Antibody variants against an Mtc1 family protein

The target was an Mtc1 family protein: MATWTWRFEKSDGAETEPAVEPEEFTTQGDAESWLGEYWKPLLAGGAEQVRLFEDATEIYGPMSLKAAEEA

The starting antibody Fv, numbered sequentially along each chain, was: VH: QVQLVQSGAEVKKPGASVKVSCKASGYTFTDFFMHWVRQAPGQGLEWMGNIYPKYGQTKYAPRLQDRVTMTRDTSTSTVYMELSSLRSEDTAVYYCARSAVVQPNNLAYWGQGTTVTVSS VL: DVVMTQSPLSLPVTLGQPASISCKSSQSLVSKSGGTGLNWFQQRPGQSPRRLIYEVSNRSSGVPDRFSGSGSGTDFTLKISRVEAEDVGVYYCMQYWSIPPTFGQGTRLEIK

Predicted structure:
């Protein structure tokens, strides 16, 4: 069973400590739902982009939290 | 403004392939997943798969994974969906849809649709 | 796959009256963190779908406040407080909590 995690970064790719307690997930959907729930406090706390990992494998990213504004 | 402009209608025979394009503008193309969803005449919506343009990583609906291929061209901000071995039940309007930023499967913006008709 | 079931499938409504559409999922859409991956879309005749509501209750930009979403777990509702002529179309719920994202079968709203 794979472990899904987020890596939190400044815009330049430097890792940063998130303002919301990070979690480990057992599905990609749970990881993505968590981010949708907490992205605003994460951004307010200094995280500017994120990467998604399945175990040690980067699945996607960097995905900008600053670009989250939408119509 | 986010815009997704799709290629024009296609008429195909069974057994052929179709490749539909979706040109994106108004945002940083590589930052967002692009999805494909189809709608058969008088029917509901069926998710086909997605692509993350930065790396070209794809995920396909299991029912279609042996027939669908999604690609992108970052220089033209365009994604493509190719469906092979066409059957009459593939007749549908095909939509591209861009994700929300932080919810990659949250389909925020939709293209105008491309009608694909498969008939003998 | 998570099955999304809408009711009613056809909804004739008098102008100015409220409308309510139900959506039920075959499994809970609540993540470990408490978030819920449920959207509502509107498809007007001849048009592509438009997202109305994301994450159960948040209106997308430009969506009138007569549209509201609610619900939790497996049971969700879209309400229109006073139906206007421009609201004619088909409404879909969609879960995006798990892959593949799945849609309800649609509810056709018509003015009677």
């Amino acid at each position: 069973m794979a472990t899904w995690t987020w890596r939190f970064e400044k815009s330049d790719g430097a890792e940063t400590e998130p303002a919301v307690e990070p979690e480990e997930f057992t599905t990609q959907g749970d990881a993505e739902s968590w981010l949708g729930e907490y992205w605003k406090p994460l951004l307010a706390g200094g995280a500017e982009q994120v990467r998604l990992f399945e175990d040690a494998t980067e699945i996607y990213g960097p995905m900008s939290l600053k670009a989250a504004e939408e119509a | 403004q986010v815009q997704l402009v799709q290629s024009g209608a296609e008429v195909k025979k069974p057994g052929a392939s179709v490749k539909v394009s979706c040109k994106a503008s108004g945002y940083t193309f590589t930052d967002f997943f692009m999805h494909w969803v189809r709608q058969a005449p008088g029917q509901g919506l069926e998710w086909m798969g997605n692509i993350y343009p930065k790396y070209g990583q794809t995920k396909y609906a299991p029912r279609l994974q042996d027939r669908v291929t999604m690609t992108r061209d970052t220089s033209t901000s365009t994604v493509y969906m190719e469906l092979s071995s066409l059957r009459s039940e593939d007749t549908a309007v095909y939509y591209c849809a861009r994700s929300a930023v932080v919810q990659p499967n949250n389909l925020a913006y939709w293209g105008q649709g491309t009608t694909v008709t498969v008939s003998s | 796959d998570v099955v999304m079931t809408q009711s009613p499938l056809s909804l004739p409504v008098t102008l100015g009256q409220p409308a309510s559409i139900s959506c039920k999922s075959s499994q809970s859409l609540v993540s470990k963190s408490g978030g819920t991956g449920l959207n509502w879309f509107q498809q007007r005749p001849g048009q592509s779908p438009r997202r109305l509501i994301y994450e159960v209750s948040n209106r997308s930009s430009g969506v009138p406040d007569r549209f509201s979403g609610s619900g939790s777990g497996t049971d969700f509702t879209l309400k229109i407080s006073r139906v206007e002529a421009e609201d004619v179309g088909v409404y879909y719920c969609m879960q995006y909590w798990s892959i593949p994202p799945t849609f309800g079968q649609g509810t056709r709203l018509e003015i009677k």

All structures and outcomes described here were predicted by computer, and none was verified by experiment.

Trial 1. The heavy Phe32Leu variant was assessed, and its predicted effect was negligible. Phe32, in CDR-H1, had only grazed target Ala67, and leucine made no lasting contact. Heavy Gln57 also lost its contact with target Ile59. The ring at heavy 32 seemed to contribute little, and the starting design stayed in place.

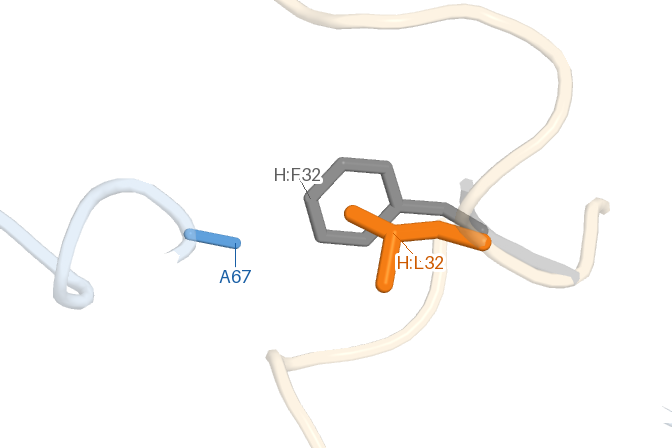
Heavy Phe32Leu near target Ala67, with the old side chain gray, the new one orange and the target blue. Here and below, any dashes link polar atoms that lie close in one sampled model; the description keeps to bonds found in a majority of the models.

Trial 2. Computationally, the binder carrying light Gly35Lys bound about as well as the starting design. The CDR-L1 glycine had brushed target Glu37, and lysine rested against it, though the opposite charges formed no salt bridge. Several heavy chain contacts rearranged, with Tyr52 trading target Tyr60 for Met63. The added contact brought no clear benefit, and the mutation was dropped.

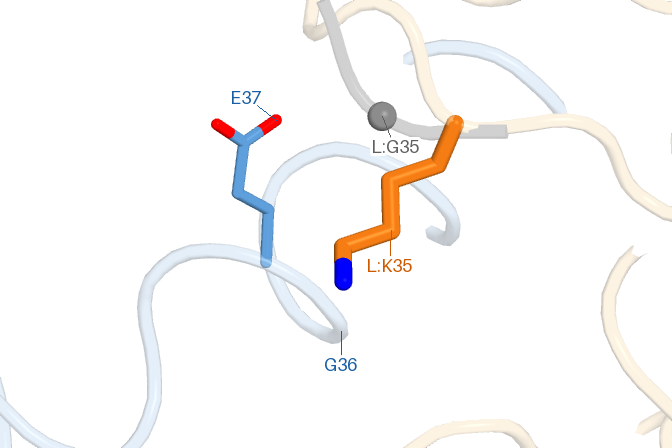
Light Gly35Lys beside target Gly36 and Glu37.

Trial 3. Heavy Val101Thr, heavy Gln103Asn and light Trp97Ile were together flagged as probably indistinguishable from the starting design in predicted binding. In CDR-H3, Val101 had packed against target Ala67 and Ala68, and Gln103 against target Gly36, whereas their replacements only skimmed the surface. In CDR-L3, tryptophan's contact with target Asp30 gave way to backbone hydrogen bonds with target Gly29 and Asp30. Gains may have offset losses, and none of the three was kept.

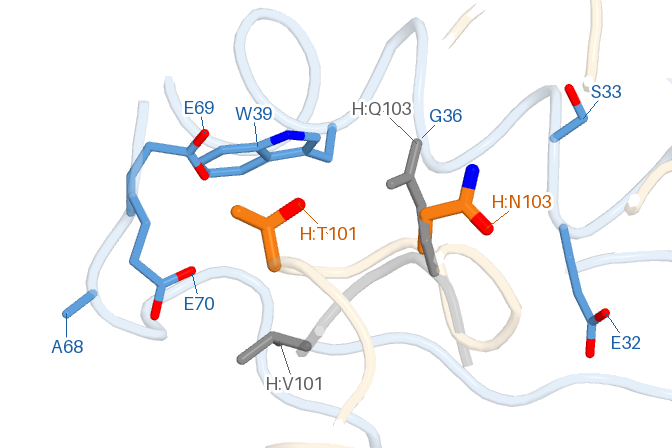
Heavy Val101Thr and Gln103Asn, with target residues including Glu32, Gly36, Ala68 and Glu69.

Trial 4. When introduced together, heavy Phe33Tyr, heavy Tyr55Asp and light Glu55Asp impaired predicted binding. Heavy Phe33 had leaned on target Tyr60, heavy Tyr55 had hydrogen bonded to target Glu58 and the Gly61 backbone, and light Glu55 had sat near the like charge of target Glu37. The variant could not be placed reliably and was discarded. An aspartate near target Glu58 might have been repelled, but no mutation was tested alone.

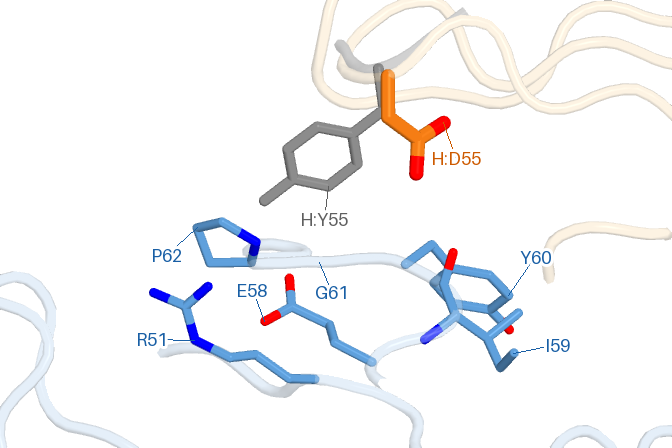
Heavy Tyr55Asp laid onto the earlier pose, near target Arg51, Glu58, Tyr60 and Gly61.

Trial 5. The computed result for heavy Tyr52Phe was tighter binding. This CDR-H2 tyrosine had lain against target Tyr60 and Gly61 and hydrogen bonded to the Pro62 backbone. Without its hydroxyl, the ring settled on target Pro62 and Met63, nonpolar neighbors that plausibly suited it better. Elsewhere, light Lys32 gained a backbone hydrogen bond to target Asp30, while heavy Tyr55 lost its bond to target Gly61. This became the best design so far.

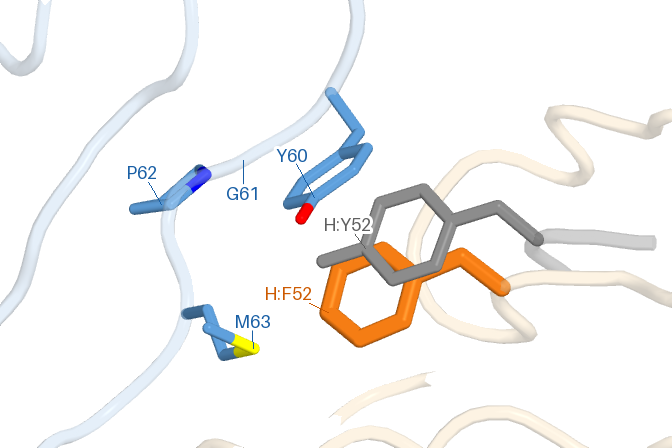
Heavy Tyr52Phe alongside target Tyr60, Gly61, Pro62 and Met63.

Trial 6. With heavy Lys54Glu, Gln57Glu and Pro104Ile, predicted affinity fell below that of the best design so far. Position 54 lost its faint contact with target Pro62, position 57 moved from target Tyr60 to Ile59, and Ile104 reached target Met63 as well as Glu32. Adding negative charge against an acidic target may have hurt, as may losing the proline. The set was rejected.

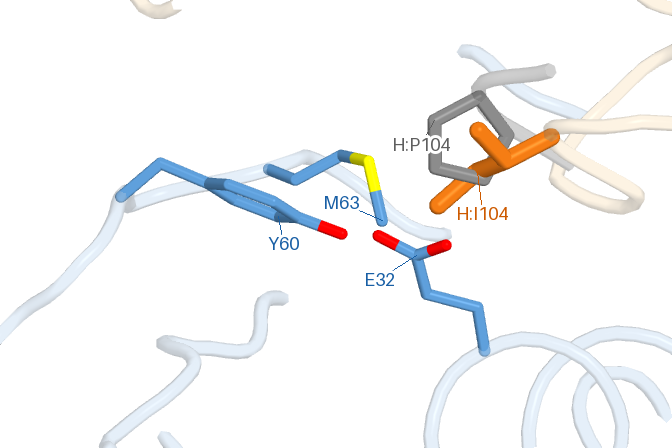
Heavy Pro104Ile with target Glu32, Tyr60 and Met63.

Trial 7. The variant combining heavy Phe33Tyr, heavy Tyr109Ser and light Ser98Thr was assessed, and the prediction was strongly detrimental. The two original rings had contacted target Tyr60 and Glu70, respectively, while the serine lay at the edge of target Gly29. No trustworthy pose emerged. Phe33Tyr had now appeared in two discarded variants, which made it a suspect without establishing its role.

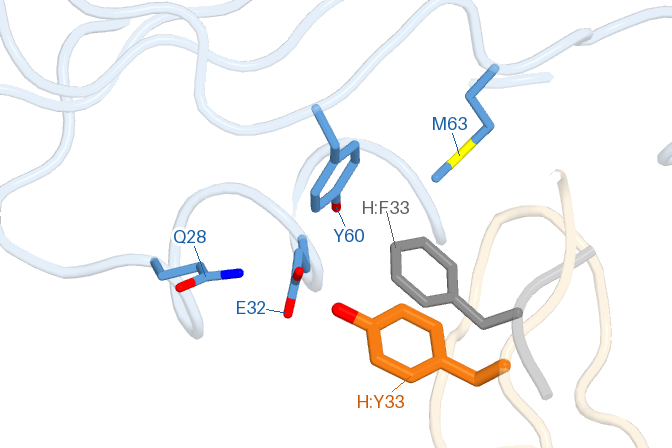
Heavy Phe33Tyr among target Gln28, Glu32, Tyr60 and Met63.

Trial 8. Computationally, the binder carrying heavy Phe52Asn bound far less favorably than the best design so far. Phenylalanine had covered target Pro62 and Met63, and with asparagine the binding arrangement became uncertain. A small polar amide probably could not replace the broad ring that both phenylalanine and tyrosine offered, so Phe52 stayed.

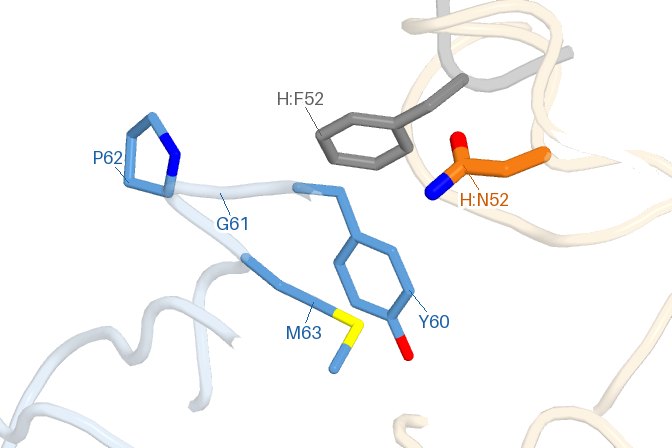
Heavy Phe52Asn by the target stretch from Tyr60 to Met63.

Trial 9. Heavy Pro104Leu was flagged by the prediction as probably looser than the best design so far. Proline had rested against target Glu32, and the leucine variant gave no dependable pose. Proline restricts the backbone and may have held CDR-H3 in a useful shape, an idea also consistent with the isoleucine variant in trial 6. It was retained.

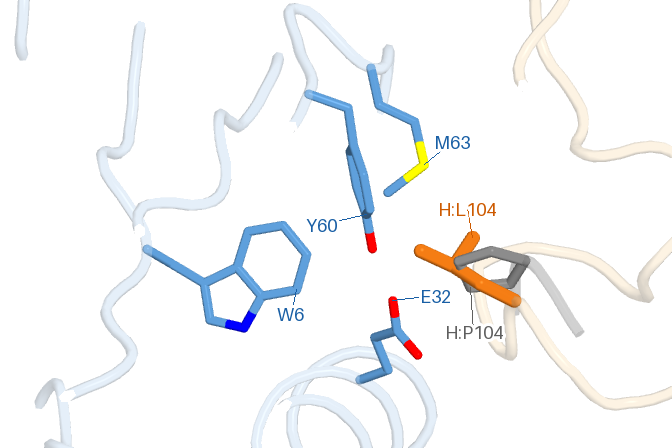
Heavy Pro104Leu with target Trp6, Glu32, Tyr60 and Met63.

Trial 10. When introduced together, heavy Phe33Asn, heavy Tyr109Trp and light Gly34Ile severely impaired predicted binding. They removed the ring against target Tyr60, enlarged the one against target Glu70, and added bulk at a CDR-L1 glycine that had no stable target contact. The modelled complex was too uncertain to separate these effects, and all three were dropped.

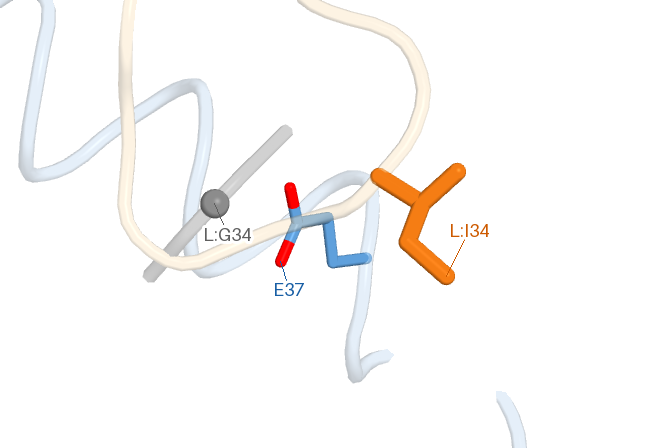
Light Gly34Ile laid onto the earlier pose, near target Glu37.

Trial 11. The computed result for light Gly35Leu was essentially unaltered binding. Where glycine had just reached target Glu37, leucine lay against target Ser33 and Gly36. As with lysine, there seemed to be room for a larger side chain beside this target helix, but little reward for simply filling it. Leucine was not carried forward.

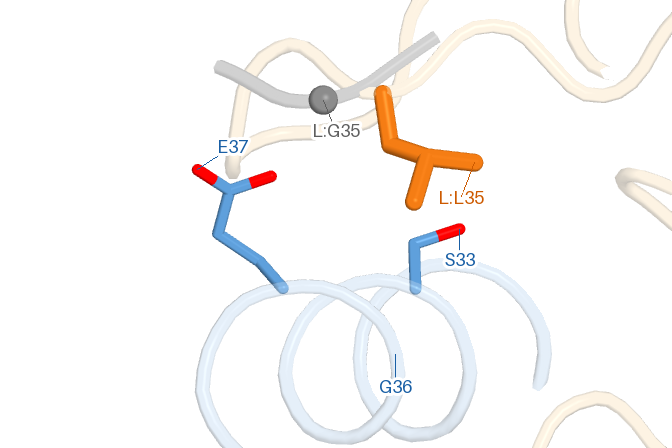
Light Gly35Leu beside target Ser33, Gly36 and Glu37.

Trial 12. With light Tyr54Ile, predicted affinity fell far below that of the best design so far. This framework tyrosine had no persistent target contact, and the variant could not be positioned with confidence, so the contacts did not explain the loss. The ring may have supported neighboring loops, and it was left in place.

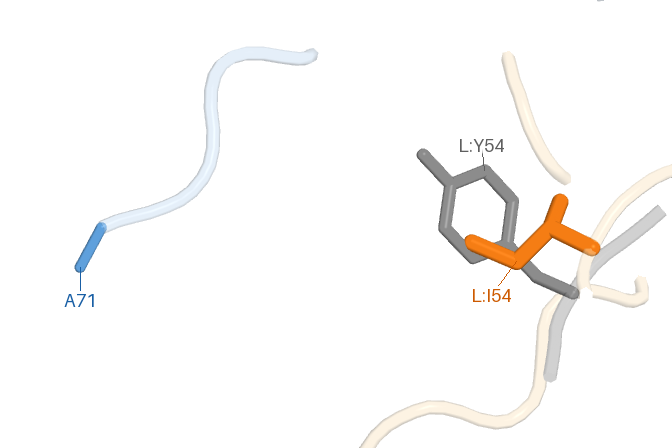
Light Tyr54Ile, shown with target Ala71.

Trial 13. The variant combining heavy Phe33Ile, Phe52Leu and Ala108Trp was assessed, and the prediction was detrimental. Position 33 let go of target Tyr60, position 52 moved onto it from target Pro62 and Met63, and the previously unengaged position 108 reached target Glu69. The binder shifted, and heavy Asn105 lost its hydrogen bond to target Glu32. New bonds from heavy Tyr55 to the target backbone apparently did not compensate, and the variant was set aside.

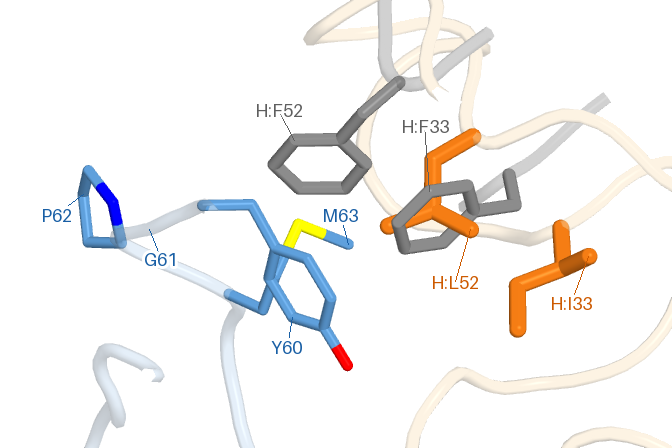
Heavy Phe52Leu and Phe33Ile near target Tyr60, Gly61, Pro62 and Met63.

Trial 14. Computationally, the binder carrying heavy Val101Ile, heavy Tyr109Phe and light Ser33Met bound less favorably than the best design so far. Position 101 gained target Trp39 but gave up its packing and backbone hydrogen bond with Glu69, and position 109 left target Glu70. Methionine kept target Trp34 and added Tyr38, while light Ser31 and Lys32 lost contacts with target Asp30. The extra aromatic packing perhaps counted for less than these losses, and nothing was kept.

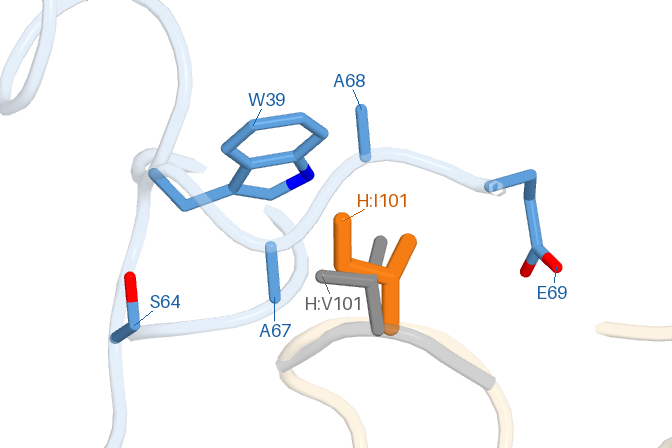
Heavy Val101Ile among target Trp39, Ser64, Ala67, Ala68 and Glu69.

Trial 15. Heavy Gln57Met was flagged by the prediction as probably much looser than the best design so far. The CDR-H2 glutamine had sat against target Tyr60, and the variant had no reliable pose. That contact alone did not explain the result, since methionine also packs well against rings. The polar amide may have mattered, and glutamine stayed.

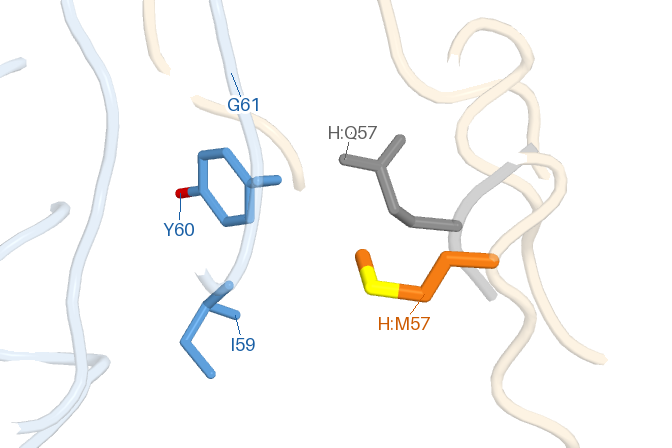
Heavy Gln57Met next to target Ile59, Tyr60 and Gly61.

Trial 16. When introduced together, heavy Tyr55Lys, heavy Asn105His and light Gly35His greatly improved predicted binding. Tyr55 had lain against target Gly61 and Pro62; lysine kept the latter and formed a salt bridge with target Glu58, despite the nearby positive charge of target Arg51. His105 preserved asparagine's hydrogen bond to target Glu32. Light His35 turned a marginal contact into packing against target Ser33 and Glu37, with hydrogen bonds to that glutamate's side chain and backbone. Better pairing with acidic residues probably outweighed lost light chain contacts with target Asp30 and Trp34, although no single mutation could be credited. All three were carried forward.

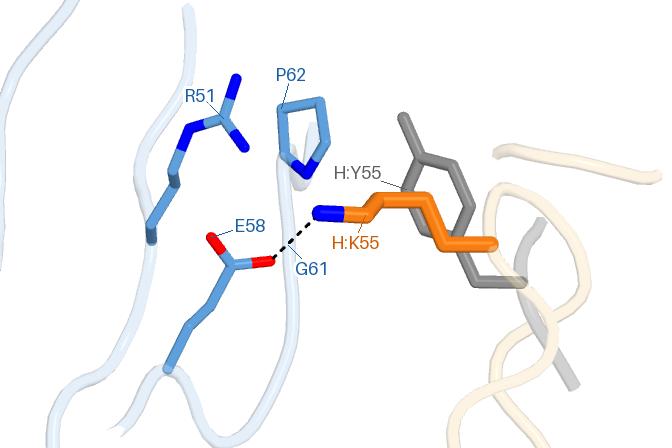
Heavy Tyr55Lys with target Arg51, Glu58, Gly61 and Pro62.

Trial 17. The computed result for heavy Ala100Gln was tighter binding than in the best design so far. This CDR-H3 alanine had made no regular contact, and glutamine only grazed target Ala71. The benefit may have been indirect: heavy Val102 gained target Gly36 and light Trp97 gained target Glu32, although heavy Phe32 left target Ala67 and light Ser33 lost a hydrogen bond to target Ser33. The mutation was kept.

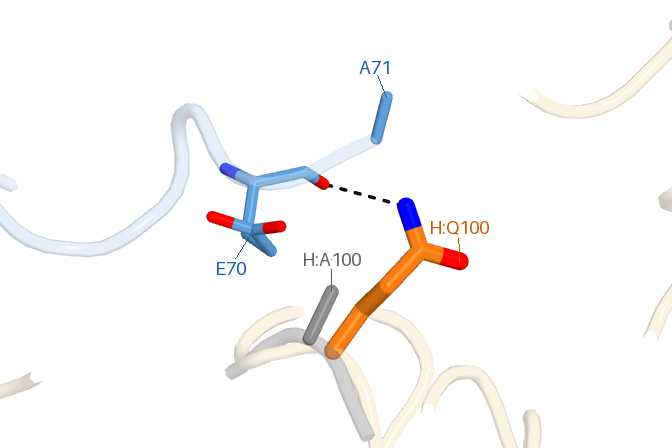
Heavy Ala100Gln near target Glu70 and Ala71.

Trial 18. With light Gly37Glu, predicted affinity fell far below that of the best design so far. The CDR-L1 glycine had not engaged the target, and glutamate added a hydrogen bond to target Ser33. However, light Trp97 lost its packing against target Gly29, Glu32 and Ser33. The added bulk and charge may have displaced that ring, costing more than the bond returned. The mutation was rejected.

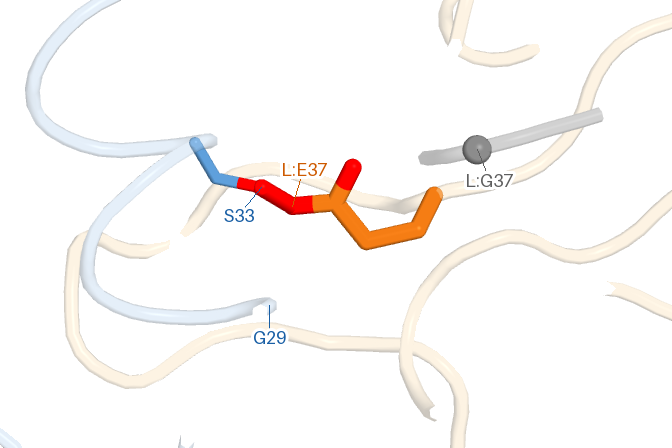
Light Gly37Glu with target Gly29 and Ser33.

The best design overall came from trial 17. It carried heavy Tyr52Phe, Tyr55Lys, Ala100Gln and Asn105His plus light Gly35His, and was predicted to bind far better than the start, with a confidently modelled interface.

Its sequence was: VH: QVQLVQSGAEVKKPGASVKVSCKASGYTFTDFFMHWVRQAPGQGLEWMGNIFPKKGQTKYAPRLQDRVTMTRDTSTSTVYMELSSLRSEDTAVYYCARSQVVQPHNLAYWGQGTTVTVSS VL: DVVMTQSPLSLPVTLGQPASISCKSSQSLVSKSGHTGLNWFQQRPGQSPRRLIYEVSNRSSGVPDRFSGSGSGTDFTLKISRVEAEDVGVYYCMQYWSIPPTFGQGTRLEIK

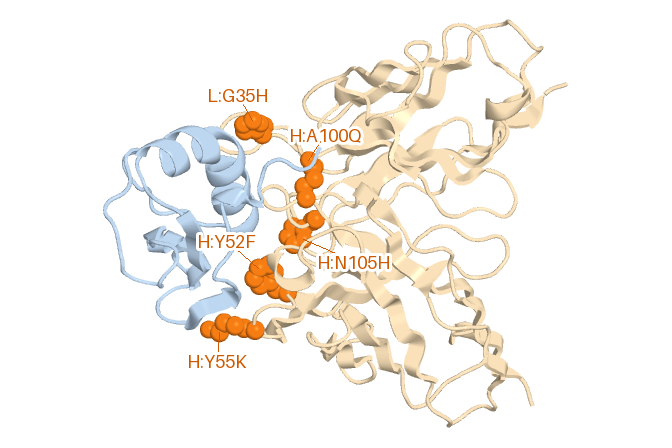
The final complex, with the target pale blue, the binder pale orange and side chains that differ from the start as orange spheres.

Along the target stretch from Tyr60 to Met63, the predictions favored aromatic rings, with heavy Phe33 on Tyr60 and heavy Phe52 across the following residues. At heavy 52, phenylalanine outranked tyrosine and, by far, asparagine. Heavy Gln57 was strongly preferred to methionine, and in the final model it hydrogen bonded to target Glu58 and the Gly61 backbone. Further nonpolar packing came from heavy Val101 on target Met63, Ala67 and Ala68, heavy Val102 on target Leu35, Gly36 and Trp39, and heavy Pro104 and light Trp97 around target Glu32.

Opposite the target's glutamates, the predictions favored basic or hydrogen bonding side chains, tested as a group: heavy Lys55 for Glu58, heavy His105 for Glu32 and light His35 for Glu37. They disfavored every variant that added an acidic residue, as well as those replacing heavy Phe33, heavy Pro104 or light Tyr54, although Phe33 was never changed alone. Overall, they favored adding polar partners for this acidic surface while preserving the central packing.